# Designing a minibinder against a halobacterial helix-turn-helix protein

The target is a helix-turn-helix domain-containing protein from Halobacteria.

Target sequence: MVEIYEQEEASIDETDIQFAIDQGRGVKTEFYPTIPEDPKKLAITACALANNGGGQILLGVDRSGNKIGVDDSAIEEKAKEVLNQNLKRRLDRKYVSSTVEIGDSNIVLLMIDRYKKYPLTADGRFYIRHQDEDHLLNPHEVWELMNTSIGAMDSGEE

Starting binder sequence: DDIEEYLRELAADFDNGDIFEALFNGFKSGDDSAYAKLDDETDDDDIKYFISLLKIFKPLLNQ

The predicted pose of the binder on its target:
Amino acid sequence: MVEIYEQEEASIDETDIQFAIDQGRGVKTEFYPTIPEDPKKLAITACALANNGGGQILLGVDRSGNKIGVDDSAIEEKAKEVLNQNLKRRLDRKYVSSTVEIGDSNIVLLMIDRYKKYPLTADGRFYIRHQDEDHLLNPHEVWELMNTSIGAMDSGEE
Amino acid sequence: DDIEEYLRELAADFDNGDIFEALFNGFKSGDDSAYAKLDDETDDDDIKYFISLLKIFKPLLNQ
């Protein structure tokens, strides 16, 4: 059954992009001028955001928040390919992408949901967003994340 | 069982599926010597990291 309509009203516009820019880089938001030269960095950021409750990534915005723009559908599709290939676990990840035209520029927004049941990895490692950085977890921090996330593991730790 | 399935799928993401199965079977049997030997002999950072994860998660599966 087509779930009825889904979210055709969930269009993202210039106001939404500017609001994200005004909030700045931080726990919920990262900016990239375009897809990084090492595309795994994009997946690392998405992983870090998902492991800390979700967030968003803007492509076409520099570190200072200036809108410099990207090609529209080519960059959005490439970003999706990067995430689909590098952001693990497929069953636990969820994100939505949009391309927004602002003036004569295009900005891609990636909205990254919190992981569903189990934390995600990128490039074989766990990351969690801490302030404006993607913090690489050591194994003890991974254990802490897993305990908090699944809490009521079948061991009765809830 | 949920955590077991999660670890299996995590191992597949490291492209070390055959190594994962051997390590995971040792992990389930409680035989720590398999981890120690491979950990000492490997220079593959992904294998070392995965072994570290198995060691950390072992108490969660053996509760």
């Amino acid at each position: 059954m087509v779930e009825i309509y889904e979210q055709e009203e969930a269009s993202i516009d210039e106001t939404d992009i500017q609001f994200a820019i005004d909030q700045g880089r931080g726990v919920k938001t990262e900016f990239y001028p375009t897809i990084p030269e090492d595309p795994k960095k994009l997946a690392i950021t998405a992983c870090a955001l998902a492991n800390n409750g979700g967030g968003q990534i803007l492509l076409g915005v520099d570190r200072s928040g200036n809108k410099i723009g990207v090609d529209d559908s080519a960059i959005e599709e490439k970003a999706k390919e990067v995430l689909n290939q590098n952001l693990k676990r497929r069953l636990d990840r969820k994100y939505v992408s949009s391309t927004v035209e602002i003036g004569d520029s295009n900005i891609v927004l990636l909205m990254i949901d919190r992981y569903k049941k189990y934390p995600l990895t990128a490039d074989g490692r766990f990351y969690i967003r801490h302030q404006d950085e993607d913090h690489l977890l050591n194994p003890h921090e991974v254990w802490e994340l897993m305990n908090t996330s699944i809490g009521a593991m079948d061991s009765g730790e809830e | 069982d949920d955590i077991e399935e999660y670890l299996r799928e995590l191992a597949a993401d490291f492209d070390n599926g055959d190594i994962f199965e051997a390590l995971f079977n040792g992990f389930k049997s409680g035989d720590d010597s398999a981890y120690a030997k491979l950990d000492d002999e490997t220079d593959d950072d992904d294998i070392k990291y995965f072994i570290s994860l198995l060691k950390i998660f072992k108490p969660l599966l053996n509760q």

All structures and effects on binding described here come from computation, not from experiment.

## 1. p.Ile3Phe

The substitution p.Ile3Phe, in the binder's first helix, is predicted to improve binding over the starting design. Isoleucine rests against target Tyr118 alone. Phenylalanine keeps that contact, adds a hydrogen bond to Tyr118 through its own backbone, and reaches target Met146 and Ile150. The larger ring probably covers this hydrophobic patch more fully. This mutant becomes the baseline, the design on which further substitutions are made and judged.

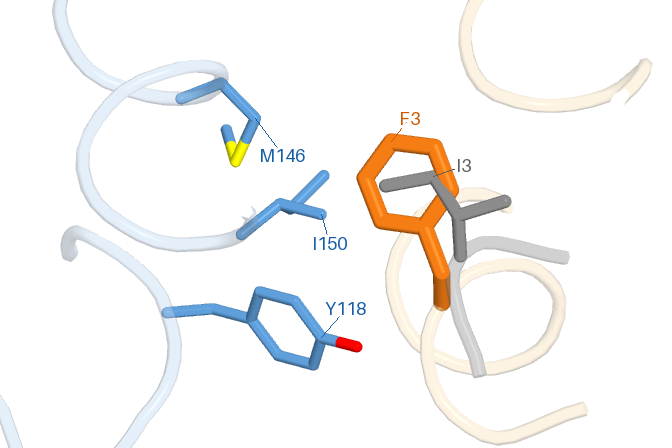
Binder p.Ile3Phe, with the old side chain in gray, the new one in orange, and target Tyr118, Met146 and Ile150 in blue. The close-ups each come from a single predicted structure, whose polar contacts are dashed; the discussion ignores those that don't recur across predictions.

## 2. p.Asp2His, p.Leu10Ile, p.Asp13Gly

Together, p.Asp2His, p.Leu10Ile and p.Asp13Gly are predicted to impair binding. In the baseline, binder Asp2 forms salt bridges with target Arg89 and Lys117, binder Asp13 pairs with target Lys88, and binder Leu10 lies against target Thr121 and Phe126. The mutant cannot be placed reliably on the target. Losing acidic groups beside a basic patch may matter, as may glycine's tendency to loosen helices. The baseline stays.

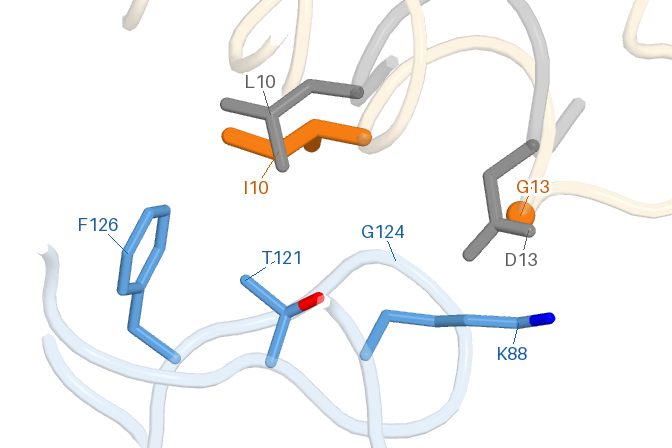
Binder p.Leu10Ile and p.Asp13Gly, with target Lys88, Thr121, Gly124 and Phe126.

## 3. p.Asp13Glu, p.Phe14Tyr, p.Phe57Leu

Combining p.Asp13Glu, p.Phe14Tyr and p.Phe57Leu is predicted to improve binding. The longer acid at binder position 13 trades target Lys88 for a salt bridge with Arg90 and a hydrogen bond to Thr121. In the adjoining binder loop, Tyr14 hydrogen-bonds to the backbone of target Gly124, which phenylalanine only grazes. On helix 4, binder Leu57 keeps target Trp143 and Met146 but gives up Val142. The new hydrogen bonds plausibly help, though no substitution is tested alone. All three carry forward.

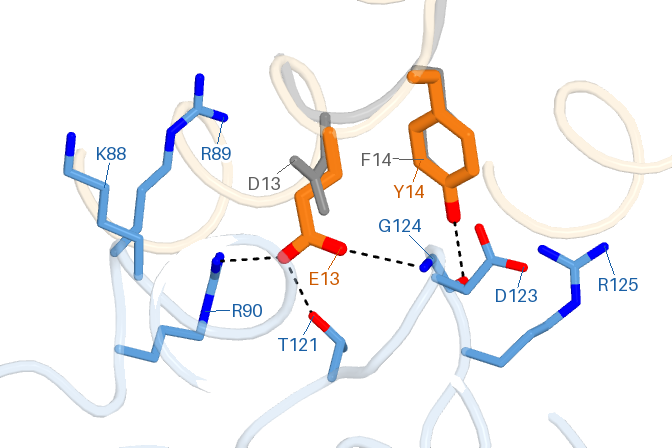
Binder p.Asp13Glu and p.Phe14Tyr, with target Lys88, Arg90, Thr121 and Gly124.

## 4. p.Leu10Asp

On its own, p.Leu10Asp is predicted to impair binding severely. Binder Leu10 nestles against target Arg90, Thr121 and Phe126. With aspartate there, the binder docks differently, and the acid forms salt bridges with target Arg89 and Lys117 and a hydrogen bond to Tyr118. The original site apparently disfavors a charged side chain, and the new polar contacts do not compensate. Leucine is retained.

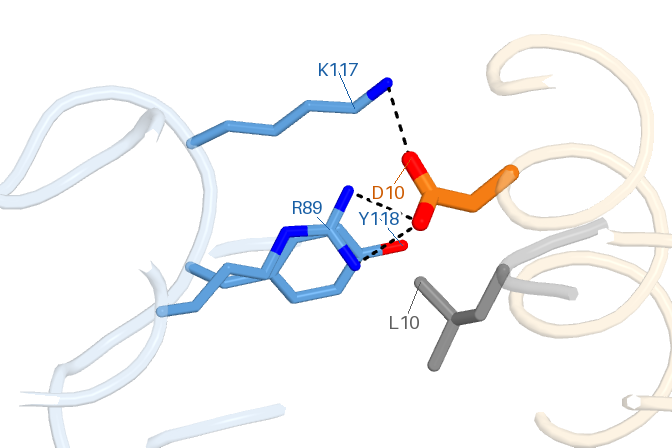
Binder p.Leu10Asp, with the old binder laid onto the new pose beside target Arg89, Lys117 and Tyr118.

## 5. p.Ala12Asp, p.Glu13Lys, p.Tyr14Val

With p.Ala12Asp, p.Glu13Lys and p.Tyr14Val, predicted binding is essentially unchanged. Binder Lys13 exchanges glutamate's links to target Arg90 and Thr121 for a salt bridge with Asp123. Binder Val14 loses the hydrogen bond to target Gly124, and binder Asp12 merely brushes target Lys88. The new charge pair may offset the losses, suggesting that this region can accommodate either charge. The mutant is not adopted.

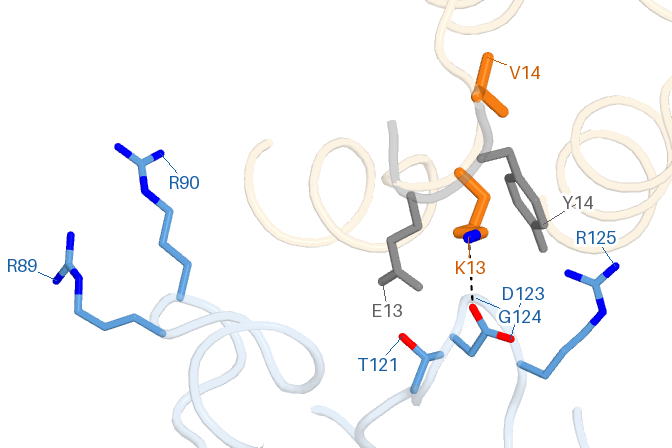
Binder p.Glu13Lys and p.Tyr14Val, with target Arg90, Thr121, Asp123 and Gly124.

## 6. p.Phe3Arg, p.Glu9Thr

The pair p.Phe3Arg and p.Glu9Thr is predicted to impair binding. Binder Arg3 hardly engages target Tyr118, losing both the ring contact and the backbone hydrogen bond. Binder position 9 only skims target Arg89 before and after, so the missing aromatic ring seems the likelier cause. Neither substitution is kept.

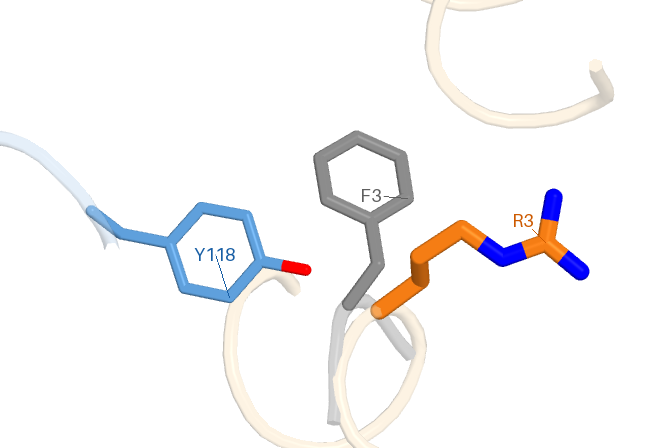
Binder p.Phe3Arg beside target Tyr118.

## 7. p.Tyr6Lys, p.Glu9Ala, p.Tyr49Ser

Introducing p.Tyr6Lys, p.Glu9Ala and p.Tyr49Ser is predicted to impair binding greatly, and no dependable complex emerges. In the baseline, binder Tyr6 sits among target Arg90, Tyr118, Phe126 and Met146 and hydrogen-bonds to the backbone of Pro119. Binder Tyr49 leans on target Arg125 and Pro139. Removing both rings probably strips an anchor from each contacting helix. The baseline stands.

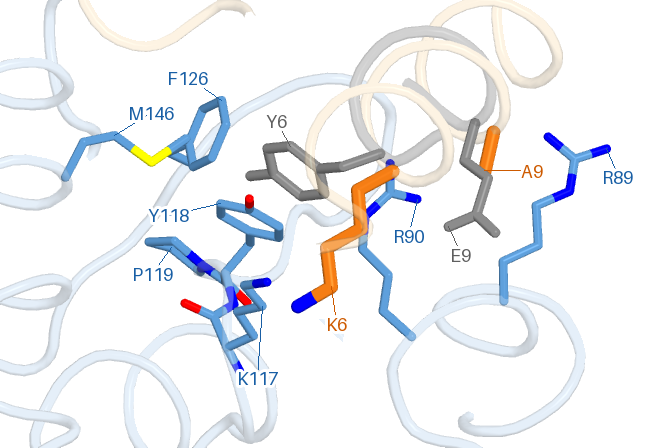
Binder p.Tyr6Lys and p.Glu9Ala laid onto the baseline pose, with target Arg89, Arg90, Tyr118, Pro119, Phe126 and Met146.

## 8. p.Phe3Met, p.Tyr49His, p.Leu53Asn

The mutant carrying p.Phe3Met, p.Tyr49His and p.Leu53Asn is predicted to impair binding sharply. Its placement is too uncertain to assign new contacts. Binder Leu53 ordinarily meets target Phe126 and Val142, a nonpolar surface unlikely to suit asparagine. Altered contacts with target Tyr118 and Pro139 from the other two positions could also contribute. All three substitutions are dropped.

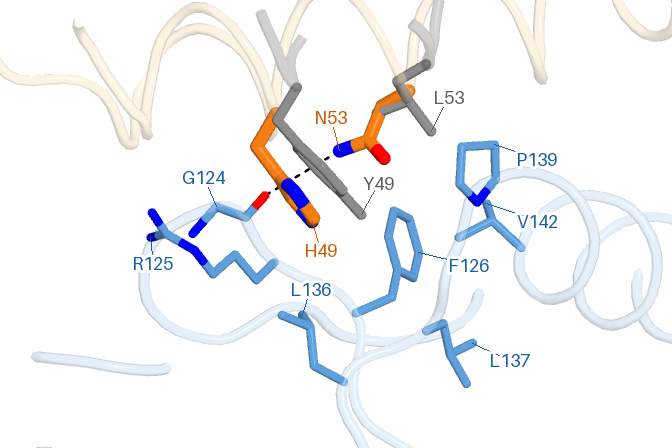
Binder p.Tyr49His and p.Leu53Asn, with target Arg125, Phe126, Pro139 and Val142.

## 9. p.Leu10Val, p.Tyr49Phe

Pairing p.Leu10Val with p.Tyr49Phe is predicted to improve binding. The smaller binder Val10 keeps target Thr121 but no longer reaches Arg90 or Phe126. Binder Phe49 picks up target Phe126 while holding Arg125 and Pro139, and binder Tyr6 settles against target Pro119. Without its hydroxyl, the ring at position 49 may fit the nonpolar surface better, although valine could share the credit. Both enter the baseline.

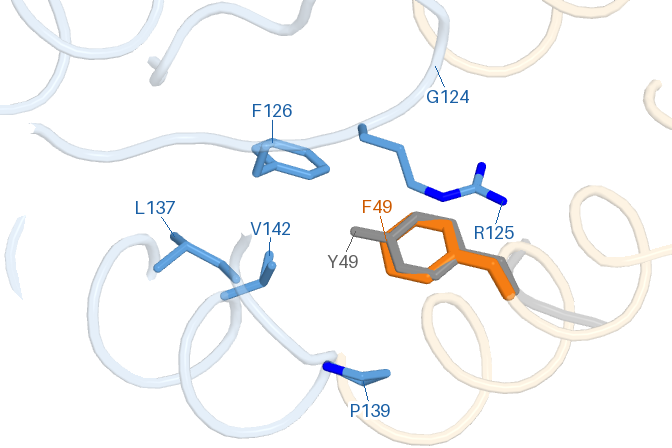
Binder p.Tyr49Phe, with target Arg125, Phe126, Pro139 and Val142.

## 10. p.Glu13Lys, p.Asp46Glu, p.Phe49Tyr

As a set, p.Glu13Lys, p.Asp46Glu and p.Phe49Tyr are predicted to impair binding strongly. Binder Lys13 touches target Asp123, this time without a salt bridge, and loses the hydrogen bonds to Thr121 and Gly124. Lengthening binder Asp46 breaks its salt bridge with target Arg125, so reach appears to matter as well as charge. Binder Tyr49 gains a hydrogen bond to the backbone of target Leu137 but leaves Phe126. These losses may add up, and the baseline is unchanged.

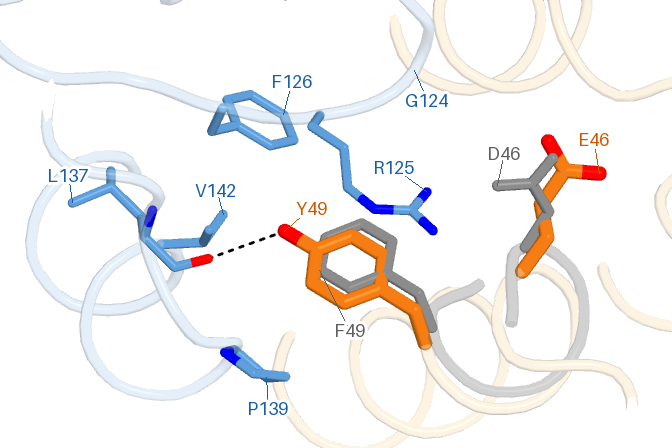
Binder p.Phe49Tyr and p.Asp46Glu, with target Arg125, Phe126, Leu137 and Pro139.

## 11. p.Ile47Val, p.Phe49Tyr, p.Lys55Ala

On helix 4, p.Ile47Val, p.Phe49Tyr and p.Lys55Ala are predicted to impair binding. Binder positions 47 and 55 have no lasting contact with the target in either form, while tyrosine at 49 again loses target Phe126. This points toward a preference for phenylalanine, although indirect effects of the other substitutions remain possible. None carries forward.

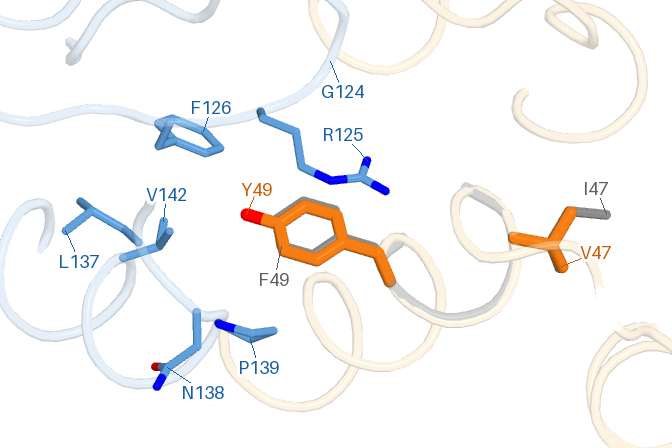
Binder p.Phe49Tyr and p.Ile47Val, with target Arg125, Phe126 and Pro139.

## 12. p.Glu13Asn, p.Leu57Glu

Making both p.Glu13Asn and p.Leu57Glu is predicted to impair binding severely. Binder Asn13 keeps the hydrogen bond to target Thr121 but not the one to Gly124. Binder Glu57 hydrogen-bonds to the backbone of target Trp143 and loses Met146. Placing a carboxylate on this hydrophobic helix face probably costs more in lost hydration than the hydrogen bond returns. The baseline holds.

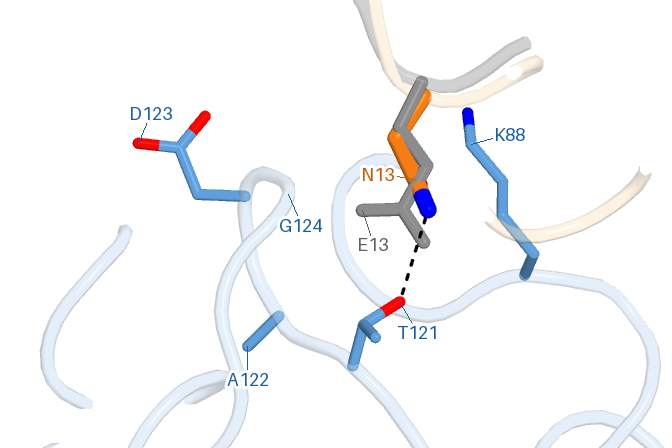
Binder p.Glu13Asn, with target Lys88, Thr121 and Gly124.

## 13. p.Phe3Leu, p.Tyr6Arg, p.Glu9His

In helix 1, p.Phe3Leu, p.Tyr6Arg and p.Glu9His are predicted to impair binding greatly, leaving no trustworthy docking arrangement. The mutant removes both binder rings that meet target Tyr118, along with the acid that pairs with target Arg89. Arginine at binder position 6 may also be repelled by the target's nearby basic residues. The substitutions are discarded.

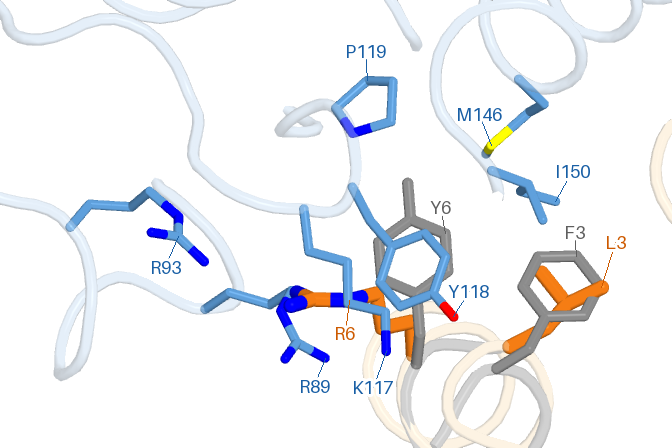
Binder p.Tyr6Arg and p.Phe3Leu laid onto the baseline pose, with target Arg89, Tyr118, Pro119, Met146 and Ile150.

## 14. p.Glu13Leu, p.Phe49Trp

Jointly, p.Glu13Leu and p.Phe49Trp are predicted to impair binding. Leucine's side chain cannot make glutamate's hydrogen bonds to target Thr121 and Gly124. Binder Trp49 has the same partners as phenylalanine, but binder Asp45 loses its backbone hydrogen bond to target Arg125, and binder Leu53 parts from target Phe126. The bulkier ring may be crowding its neighbors. The baseline is retained.

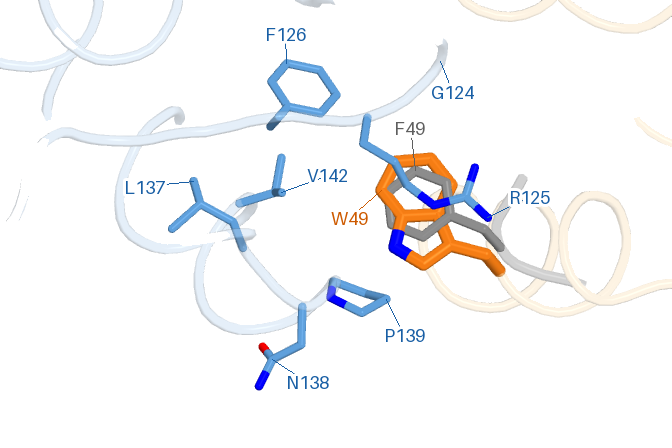
Binder p.Phe49Trp, with target Arg125, Phe126 and Pro139.

## 15. p.Tyr6Glu, p.Glu9Asn, p.Leu60Met

The combination of p.Tyr6Glu, p.Glu9Asn and p.Leu60Met is predicted to impair binding. Binder Glu6 still meets target Tyr118 but loses Pro119 and Met146, and binder Asn9 gives up the salt bridge with target Arg89. Binder Met60 rests on target Trp143 as leucine does, so the cost probably arises in helix 1. This mutant is set aside.

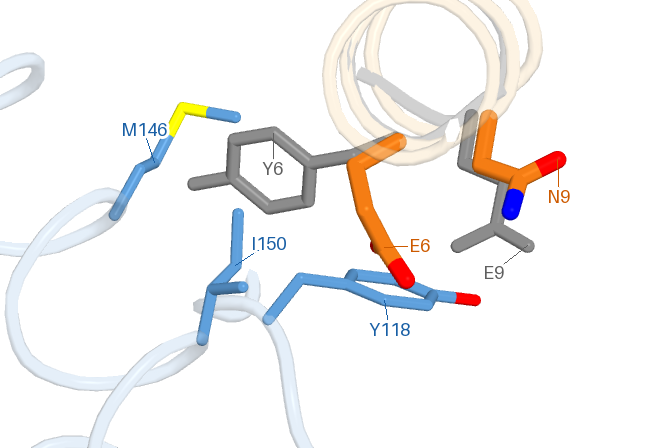
Binder p.Tyr6Glu and p.Glu9Asn, with the old binder laid onto the new pose beside target Tyr118, Met146 and Ile150.

## 16. p.Lys28Val, p.Ser29Ala, p.Ser52Glu

Adding p.Lys28Val, p.Ser29Ala and p.Ser52Glu is predicted to improve binding. Binder positions 28 and 29, on helix 2, make no persistent target contact, and position 52 touches target Pro139 before and after. Elsewhere, binder Phe49 gains target Asn138 and Val142, while binder Leu53 loses target Phe126. The substituted residues' own contacts do not explain the gain. All three are kept.

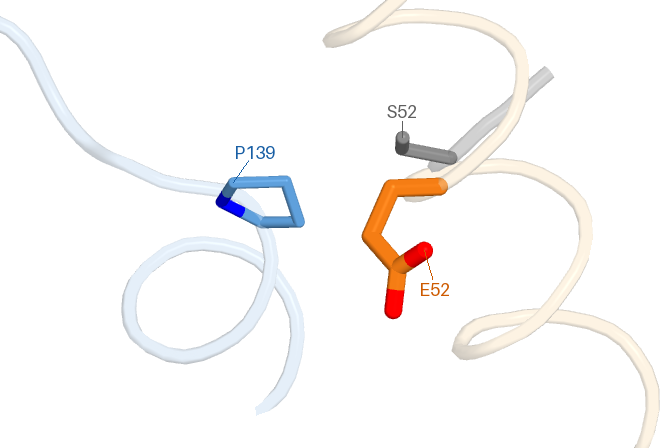
Binder p.Ser52Glu beside target Pro139.

## The final design

Mutant 16 is the best design overall and is predicted to bind far better than the starting binder.

Final binder sequence: DDFEEYLREVAAEYDNGDIFEALFNGFVAGDDSAYAKLDDETDDDDIKFFIELLKILKPLLNQ

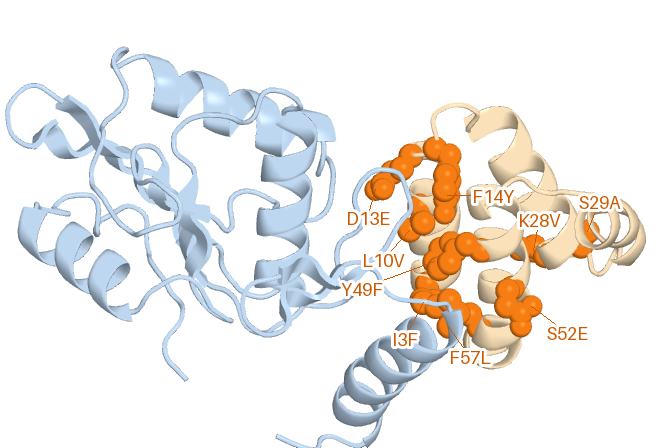
The final complex, with the target in pale blue, the binder in pale orange and side chains that differ from the start as orange spheres.

## What this target wants from a binder

The predictions favor a hydrophobic interface built from binder helices 1 and 4, with polar contacts at its edges. On helix 1, they favor aromatic rings: Phe3 against target Tyr118, Met146 and Ile150, and Tyr6 hydrogen-bonded to the backbone of target Pro119. Binder position 10 suits a nonpolar residue such as valine or leucine. Binder Glu9 complements the target's Arg89 and Arg90, while binder Glu13 and Tyr14 hydrogen-bond to the target loop from Thr121 to Gly124, although one mutant replaces both without predicted cost.

On helix 4, the favored residues are Phe49 against target Phe126 and Pro139, the short acid Asp46 paired with target Arg125, and aliphatic side chains at 53, 56, 57 and 60 along the target helix bearing Val142, Trp143 and Met146.

The predictions argue against aspartate at binder position 10, charged residues at 3, 6 or 57, a polar residue at 53, and a bulkier or more polar replacement for Phe49. Only p.Ile3Phe and p.Leu10Asp are tested alone, so the other preferences are inferences from combined substitutions and modelled contacts.